# Minibinder design against an integrase SAM-like N-terminal domain

The target is an integrase SAM-like N-terminal domain-containing protein from Fodinibius.

Target sequence: MGKSVLLSKIRTEIRRKEMSYYTEQTYIGWITRFIYYHNLEHPNNMGEQEVVEFLNYLVTDRDVPDFIQNQAQEAIQFLYRHVIGKPLSSLKGLIKGHTSHDYQSRSSNRKQQITPS

Starting binder sequence: MSLREIIFRIADKLDEAAERDDLERAKELAKLLFIYMMKKGERIFLRANPSNIEEVKRELEERDEFFKALQYFQAGDISALDRIREFLRRRR

All structures and outcomes here are computational predictions, and none has been tested experimentally.

## The patch around target L7 and Y36

The first design changed the binder from F to L at position 45 and from A to M at position 80. The calculation strongly disfavored it, and the starting sequence was kept. F45, on the binder's second helix, had lain against target K3, L7, T32, I35 and Y36. Leucine lost I35 and the backbone hydrogen bond to K3, while M80 gave up alanine's contact with target Y103. The smaller side chain at 45 may have underfilled a largely hydrophobic patch, though either edit could have contributed.

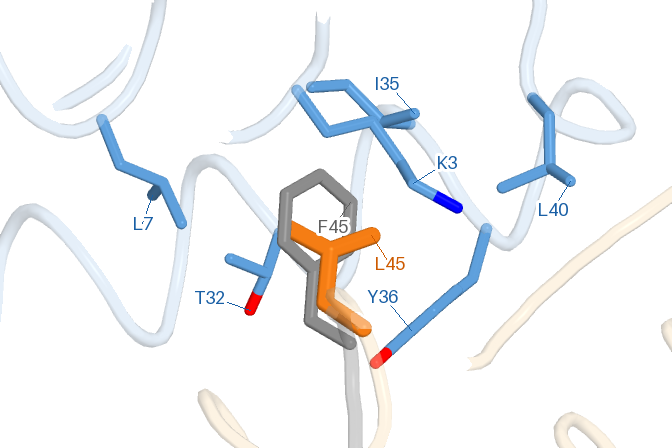
F to L at binder position 45 near target K3, L7, T32, I35, Y36 and L40, with the old side chain in gray, the new one in orange and target residues in blue. Each close-up shows one of several predicted models, with close polar atoms joined by dashes; some don't hold up in repeat predictions, and the text doesn't count them.

## Target R62 and the Y21–Q25 surface

With E to D at position 61, on the binder's third helix, predicted affinity increased, and this became the best design so far. Aspartate kept glutamate's contact and backbone hydrogen bond with target R62 but lost the hydrogen bond to target Y57. The shorter acid may have fitted more easily beside the arginine, but the contacts did not explain the gain.

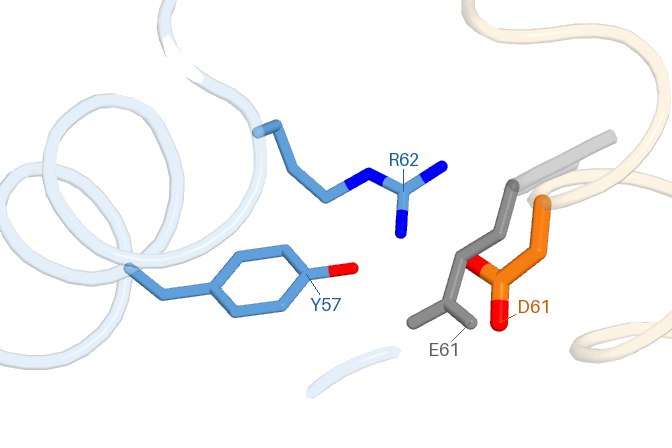
E to D at binder position 61, with target Y57 and R62.

The next design combined I to W at position 35, E to D at position 65 and A to V at position 80. Predicted affinity fell sharply, and the edits were dropped. Tryptophan met the same target residues as isoleucine: Y21, Y22 and Q25. Binder D65 gained a salt bridge with target R62, and V80 reached target Y103. However, binder F34 lost target T26, and binder D77 came near the like-charged target D102. Crowding by the large ring and charge repulsion were both possible causes.

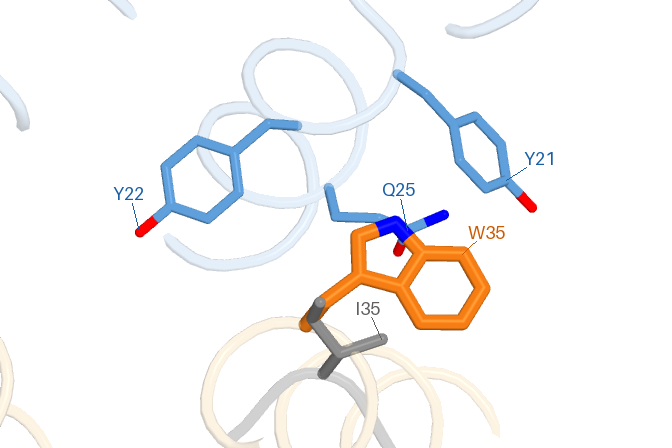
I to W at binder position 35, with target Y21, Y22 and Q25.

## Around target W30, R33 and I68

G to H at position 41, K to F at position 68 and A to R at position 75 were tested together. The calculation favored the set, and all three were carried forward. Binder K68 had touched target V64 and hydrogen-bonded to the backbone of R62. Phenylalanine instead lay against R62, V64 and I68, where a ring could cover both aliphatic side chains and the arginine's stem. Binder H41 only grazed target Y36, and R75 touched target F67, much as their predecessors had. The added nonpolar contact at 68 was a plausible source of the gain, but it was not isolated.

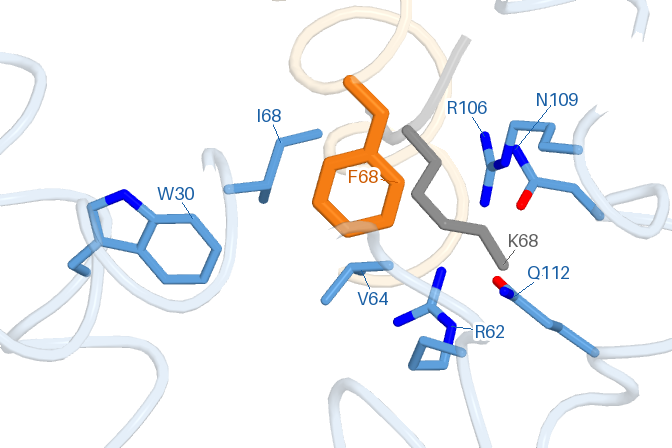
K to F at binder position 68, with target residues including W30, R62, V64 and I68.

Changing F to N at position 68 and R to D at position 75 caused a large decrease in predicted affinity, so neither was kept. Asparagine retained target I68 but lost R62 and V64. Aspartate stayed against target F67 and added a hydrogen bond to H101. That bond apparently could not offset the loss of the ring, although the charge reversal at 75 may also have been costly.

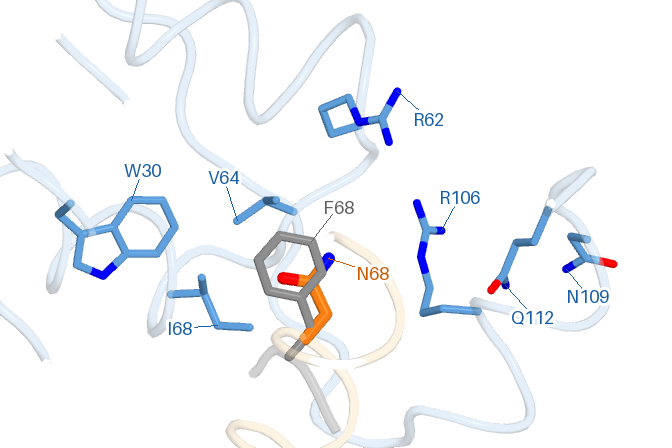
F to N at binder position 68, with target residues including W30, R62, V64 and I68.

R to Y at position 63 was disfavored and set aside. The binder's arginine had made no lasting contact with the target, and tyrosine merely brushed target R33. Farther away, binder F45 and L46 lost their backbone hydrogen bonds to target K3. The local contacts did not account for this.

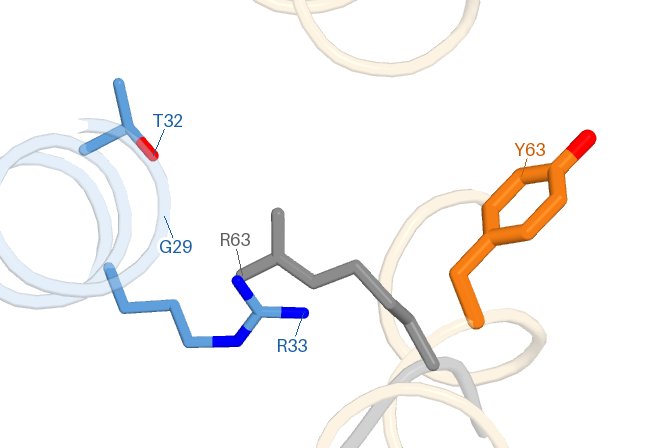
R to Y at binder position 63, with target G29, T32 and R33.

A to M at position 48 and Q to M at position 71 together raised predicted affinity, giving a new best design so far. In the loop after the binder's second helix, M48 kept alanine's contacts with target Y36 and L40 and its backbone hydrogen bond to K3. Neighboring binder F45 now reached L40 as well. At 71, methionine gave up hydrogen bonds to target Y22 and Q71, kept I68 and gained W30. Flexible nonpolar side chains may have suited both spots, though this design could not separate them.

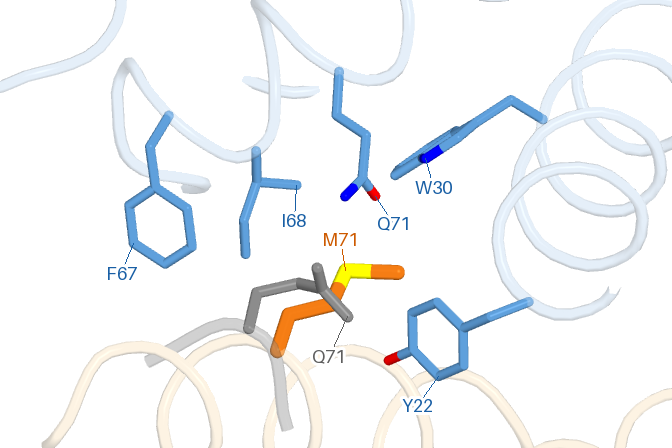
Q to M at binder position 71, with target Y22, W30, F67, I68 and Q71.

The following design had F to E at position 68 and R to Y at position 75. Predicted affinity decreased, and both were discarded. Glutamate formed salt bridges with target R33 and R62, replacing the ring's contacts with W30, R62 and V64. Tyrosine touched target F67, as arginine had. Charged groups pay a price for leaving water, so the salt bridges may have been worth less than the nonpolar contact, though the edit at 75 could have shared the blame.

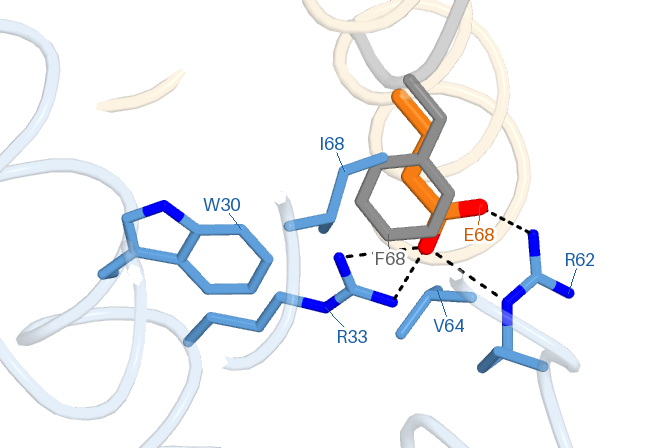
F to E at binder position 68, with target W30, R33, R62, V64 and I68.

## Target Y22, L40 and the central arginines

The calculation disfavored F to N at position 34 paired with L to F at position 60, and the pair was not retained. Binder F34 had spanned target Y22, Q25 and T26, whereas asparagine reached only Y22, with a hydrogen bond. Position 60 still touched target Y36. The binder settled differently on the target, and its F45 lost Y36. Less coverage at 34 or more bulk at 60 could have unseated it.

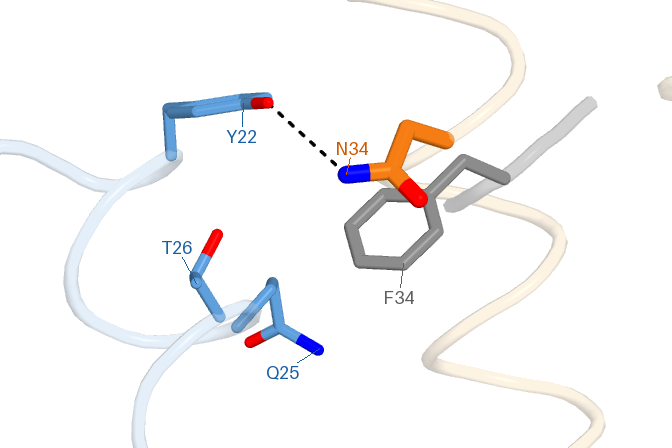
F to N at binder position 34, with target Y22, Q25 and T26.

Another design introduced I to P at position 53, R to G at position 75 and I to R at position 78. Its predicted affinity was lower, leaving the best design so far unchanged. Isoleucine 53 had rested on target N39 and L40, but proline only skimmed Y36 and L40. Glycine nearly lost target F67, and position 78 stayed clear of the target. The binder moved, bringing its E42 near the like-charged target E24. Proline and glycine both tend to destabilize helices, and here both sat in the binder's third helix.

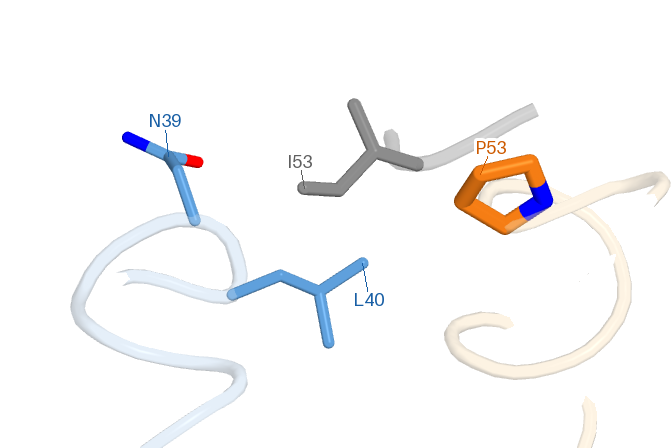
I to P at binder position 53, with target N39 and L40.

K to V at position 57, D to Q at position 64 and D to Y at position 77 were heavily disfavored and went no further. The calculation could not place this binder reliably, so its new contacts were unknown. Binder K57 had lain along target Y36 and Y37 and hydrogen-bonded to N39, D64 had formed salt bridges with target R33 and R62, and D77 had lacked a regular partner. Removing the acid between the arginines was a plausible cause, as was shortening the lysine.

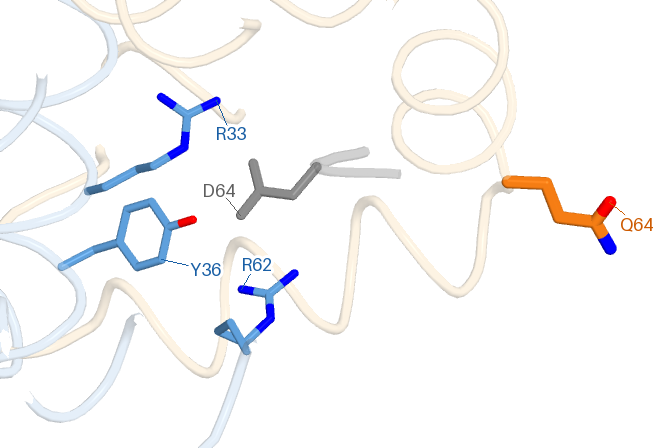
D to Q at binder position 64, with the variant laid onto the earlier design's pose beside target R33, Y36 and R62.

## Target R11, T32 and Y36

Predicted affinity dropped steeply with H to V at position 41 and E to D at position 42, and neither was adopted. In the best design so far, binder H41 hydrogen-bonded to target T32 and touched R33. Valine could not make that side-chain bond and hardly reached T32. Aspartate kept glutamate's contact with target L7 and salt bridge with R11. Farther along the helix, binder contacts with target Y21, Q25 and G29 were lost. Losing histidine was the more visible change, but the shorter acid may also have pulled the helix out of place.

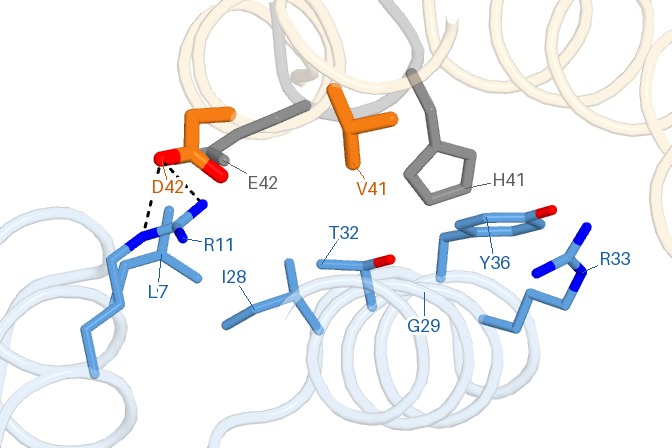
H to V at binder position 41 and E to D at position 42, with target L7, R11, I28, G29, T32, R33 and Y36.

On its own, F to R at position 45 lowered predicted affinity, and phenylalanine stayed. The ring had touched target K3, L7, T32, I35, Y36 and L40, of which arginine retained only T32. A positive charge was presumably a poor match for a hydrophobic patch bordered by a lysine.

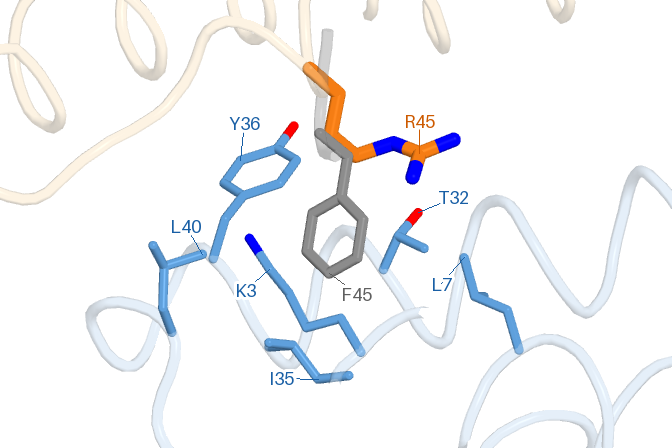
F to R at binder position 45, with target K3, L7, T32, I35, Y36 and L40.

L to I at position 60 was disfavored by the calculation and not kept. Both side chains touched target Y36, but binder F68 lost target W30 and binder I35 lost target Q25. New salt bridges from binder E65 to target R62 and R106 did not rescue the design. Isoleucine branches nearer the backbone and may have fitted the helix less well, though the local contact showed no difference.

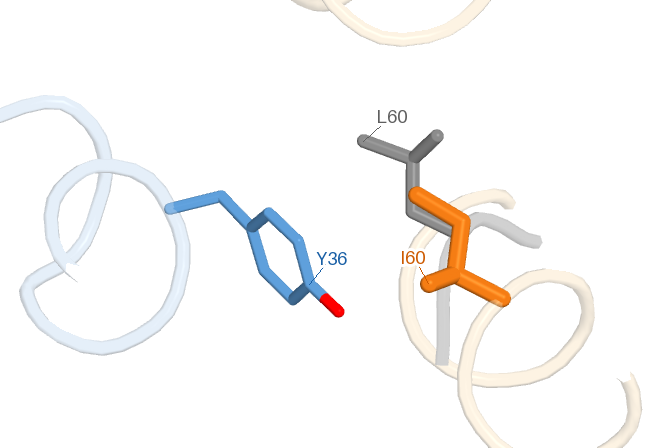
L to I at binder position 60, with target Y36.

## Target W30 and the Y21–T26 stretch

M to F at position 71 left predicted affinity about the same, and methionine was retained. Phenylalanine kept target W30 and I68 and added target Q71, while binder contacts with target Y21 and Y22 thinned elsewhere. The site appeared to accept either a flexible or an aromatic hydrophobic residue.

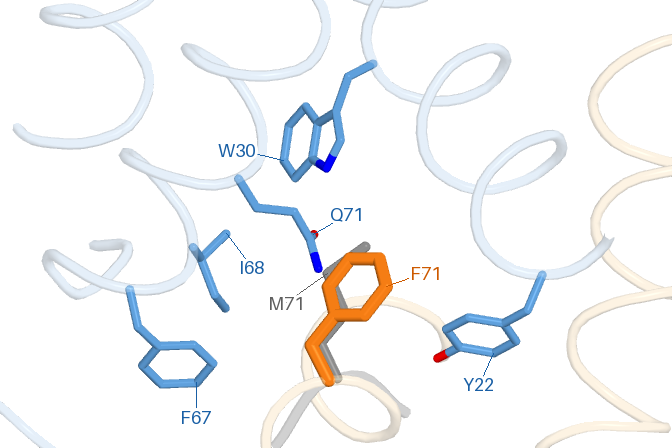
M to F at binder position 71, with target Y22, W30, F67, I68 and Q71.

A design with F to Q at position 34, L to F at position 60 and F to I at position 67 showed a large loss of predicted affinity and was dropped. Like asparagine earlier, glutamine hydrogen-bonded to target Y22 but lost Q25 and T26. Binder F60 touched target R33 as well as Y36, and position 67 remained at the fringe of R33. Binder M38 lost target I28 and G29. Both polar replacements at 34 came with phenylalanine at 60, so their effects could not be separated.

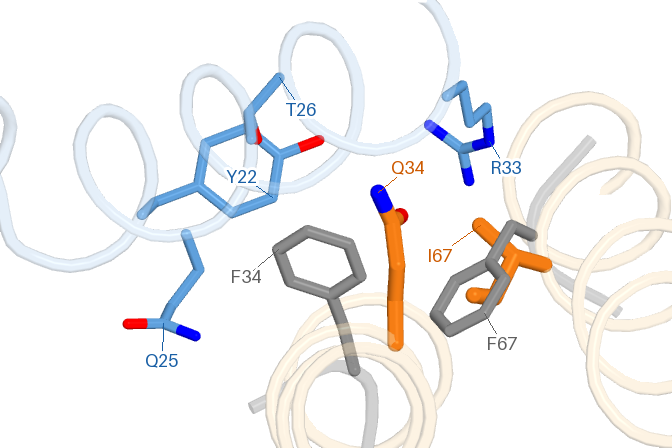
F to Q at binder position 34 and F to I at position 67, with target Y22, Q25, T26 and R33.

The calculation was essentially indifferent to I to L at position 35, so isoleucine stayed. Leucine met the same target residues, Y21, Y22 and Q25, although binder K39 lost its hydrogen bond to Y21. Either aliphatic shape seemed adequate against the tyrosines.

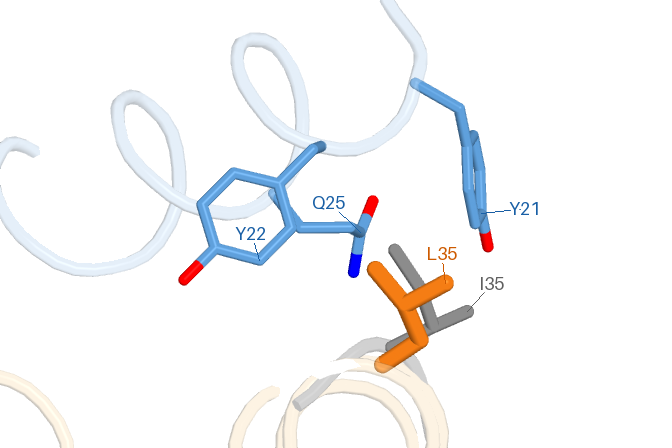
I to L at binder position 35, with target Y21, Y22 and Q25.

When I to L at position 35 was combined with M to A at position 48, predicted affinity decreased, and the pair was not kept. Leucine again preserved the contacts at 35. Alanine still touched target Y36 and L40 and kept the backbone hydrogen bond to K3, but binder F45 lost target L40. Since the leucine edit alone had been neutral, the decrease pointed to position 48, where methionine may have filled the space beside F45 more fully.

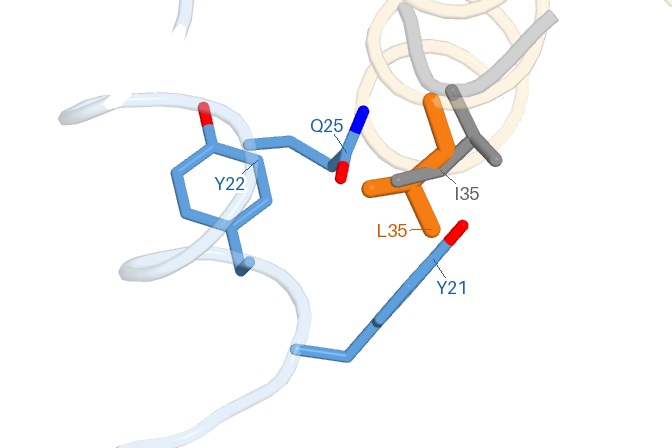
I to L at binder position 35, shown for the paired edit, with target Y21, Y22 and Q25.

## What the predictions favor at this interface

The best design overall carried H41, M48, D61, F68, M71 and R75. The calculation favored it by a wide margin over the start and modelled its interface with confidence.

Final binder sequence: MSLREIIFRIADKLDEAAERDDLERAKELAKLLFIYMMKKHERIFLRMNPSNIEEVKRELDERDEFFFALMYFQRGDISALDRIREFLRRRR

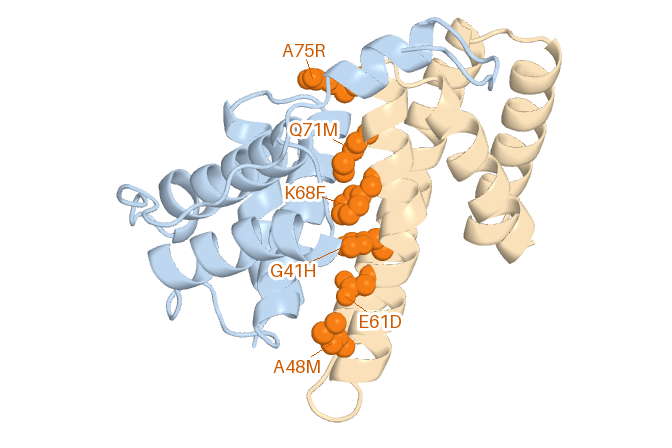
The whole final complex, with the target in pale blue, the binder in pale orange and side chains that differ from the start as orange spheres.

The predictions favor broad nonpolar coverage of three target surfaces. Around target L7, I35, Y36 and L40, they favor phenylalanine at binder position 45, supported by methionine at 48 and leucine at 60. Along target Y21 to T26, they accept isoleucine or leucine at binder position 35, beside F34. Around target W30, V64 and I68, they favor phenylalanine at binder position 68 with methionine or phenylalanine at 71, although the evidence for 34 and 68 came only from combined edits.

Between these surfaces, the favored design placed binder D61 and D64 against target R62, with D64 also reaching R33. Binder E42 paired with target R11, while H41 and K57 hydrogen-bonded to target T32 and N39. Of these polar choices, only aspartate at 61 was tested alone.

The predictions argue against arginine at binder position 45, alanine at 48, isoleucine at 60 and tyrosine at 63. Less directly, they caution against tryptophan at 35, removing the acid at 64, and proline or glycine in the third helix. Designs that traded an aromatic ring for a new hydrogen bond or salt bridge were consistently disfavored.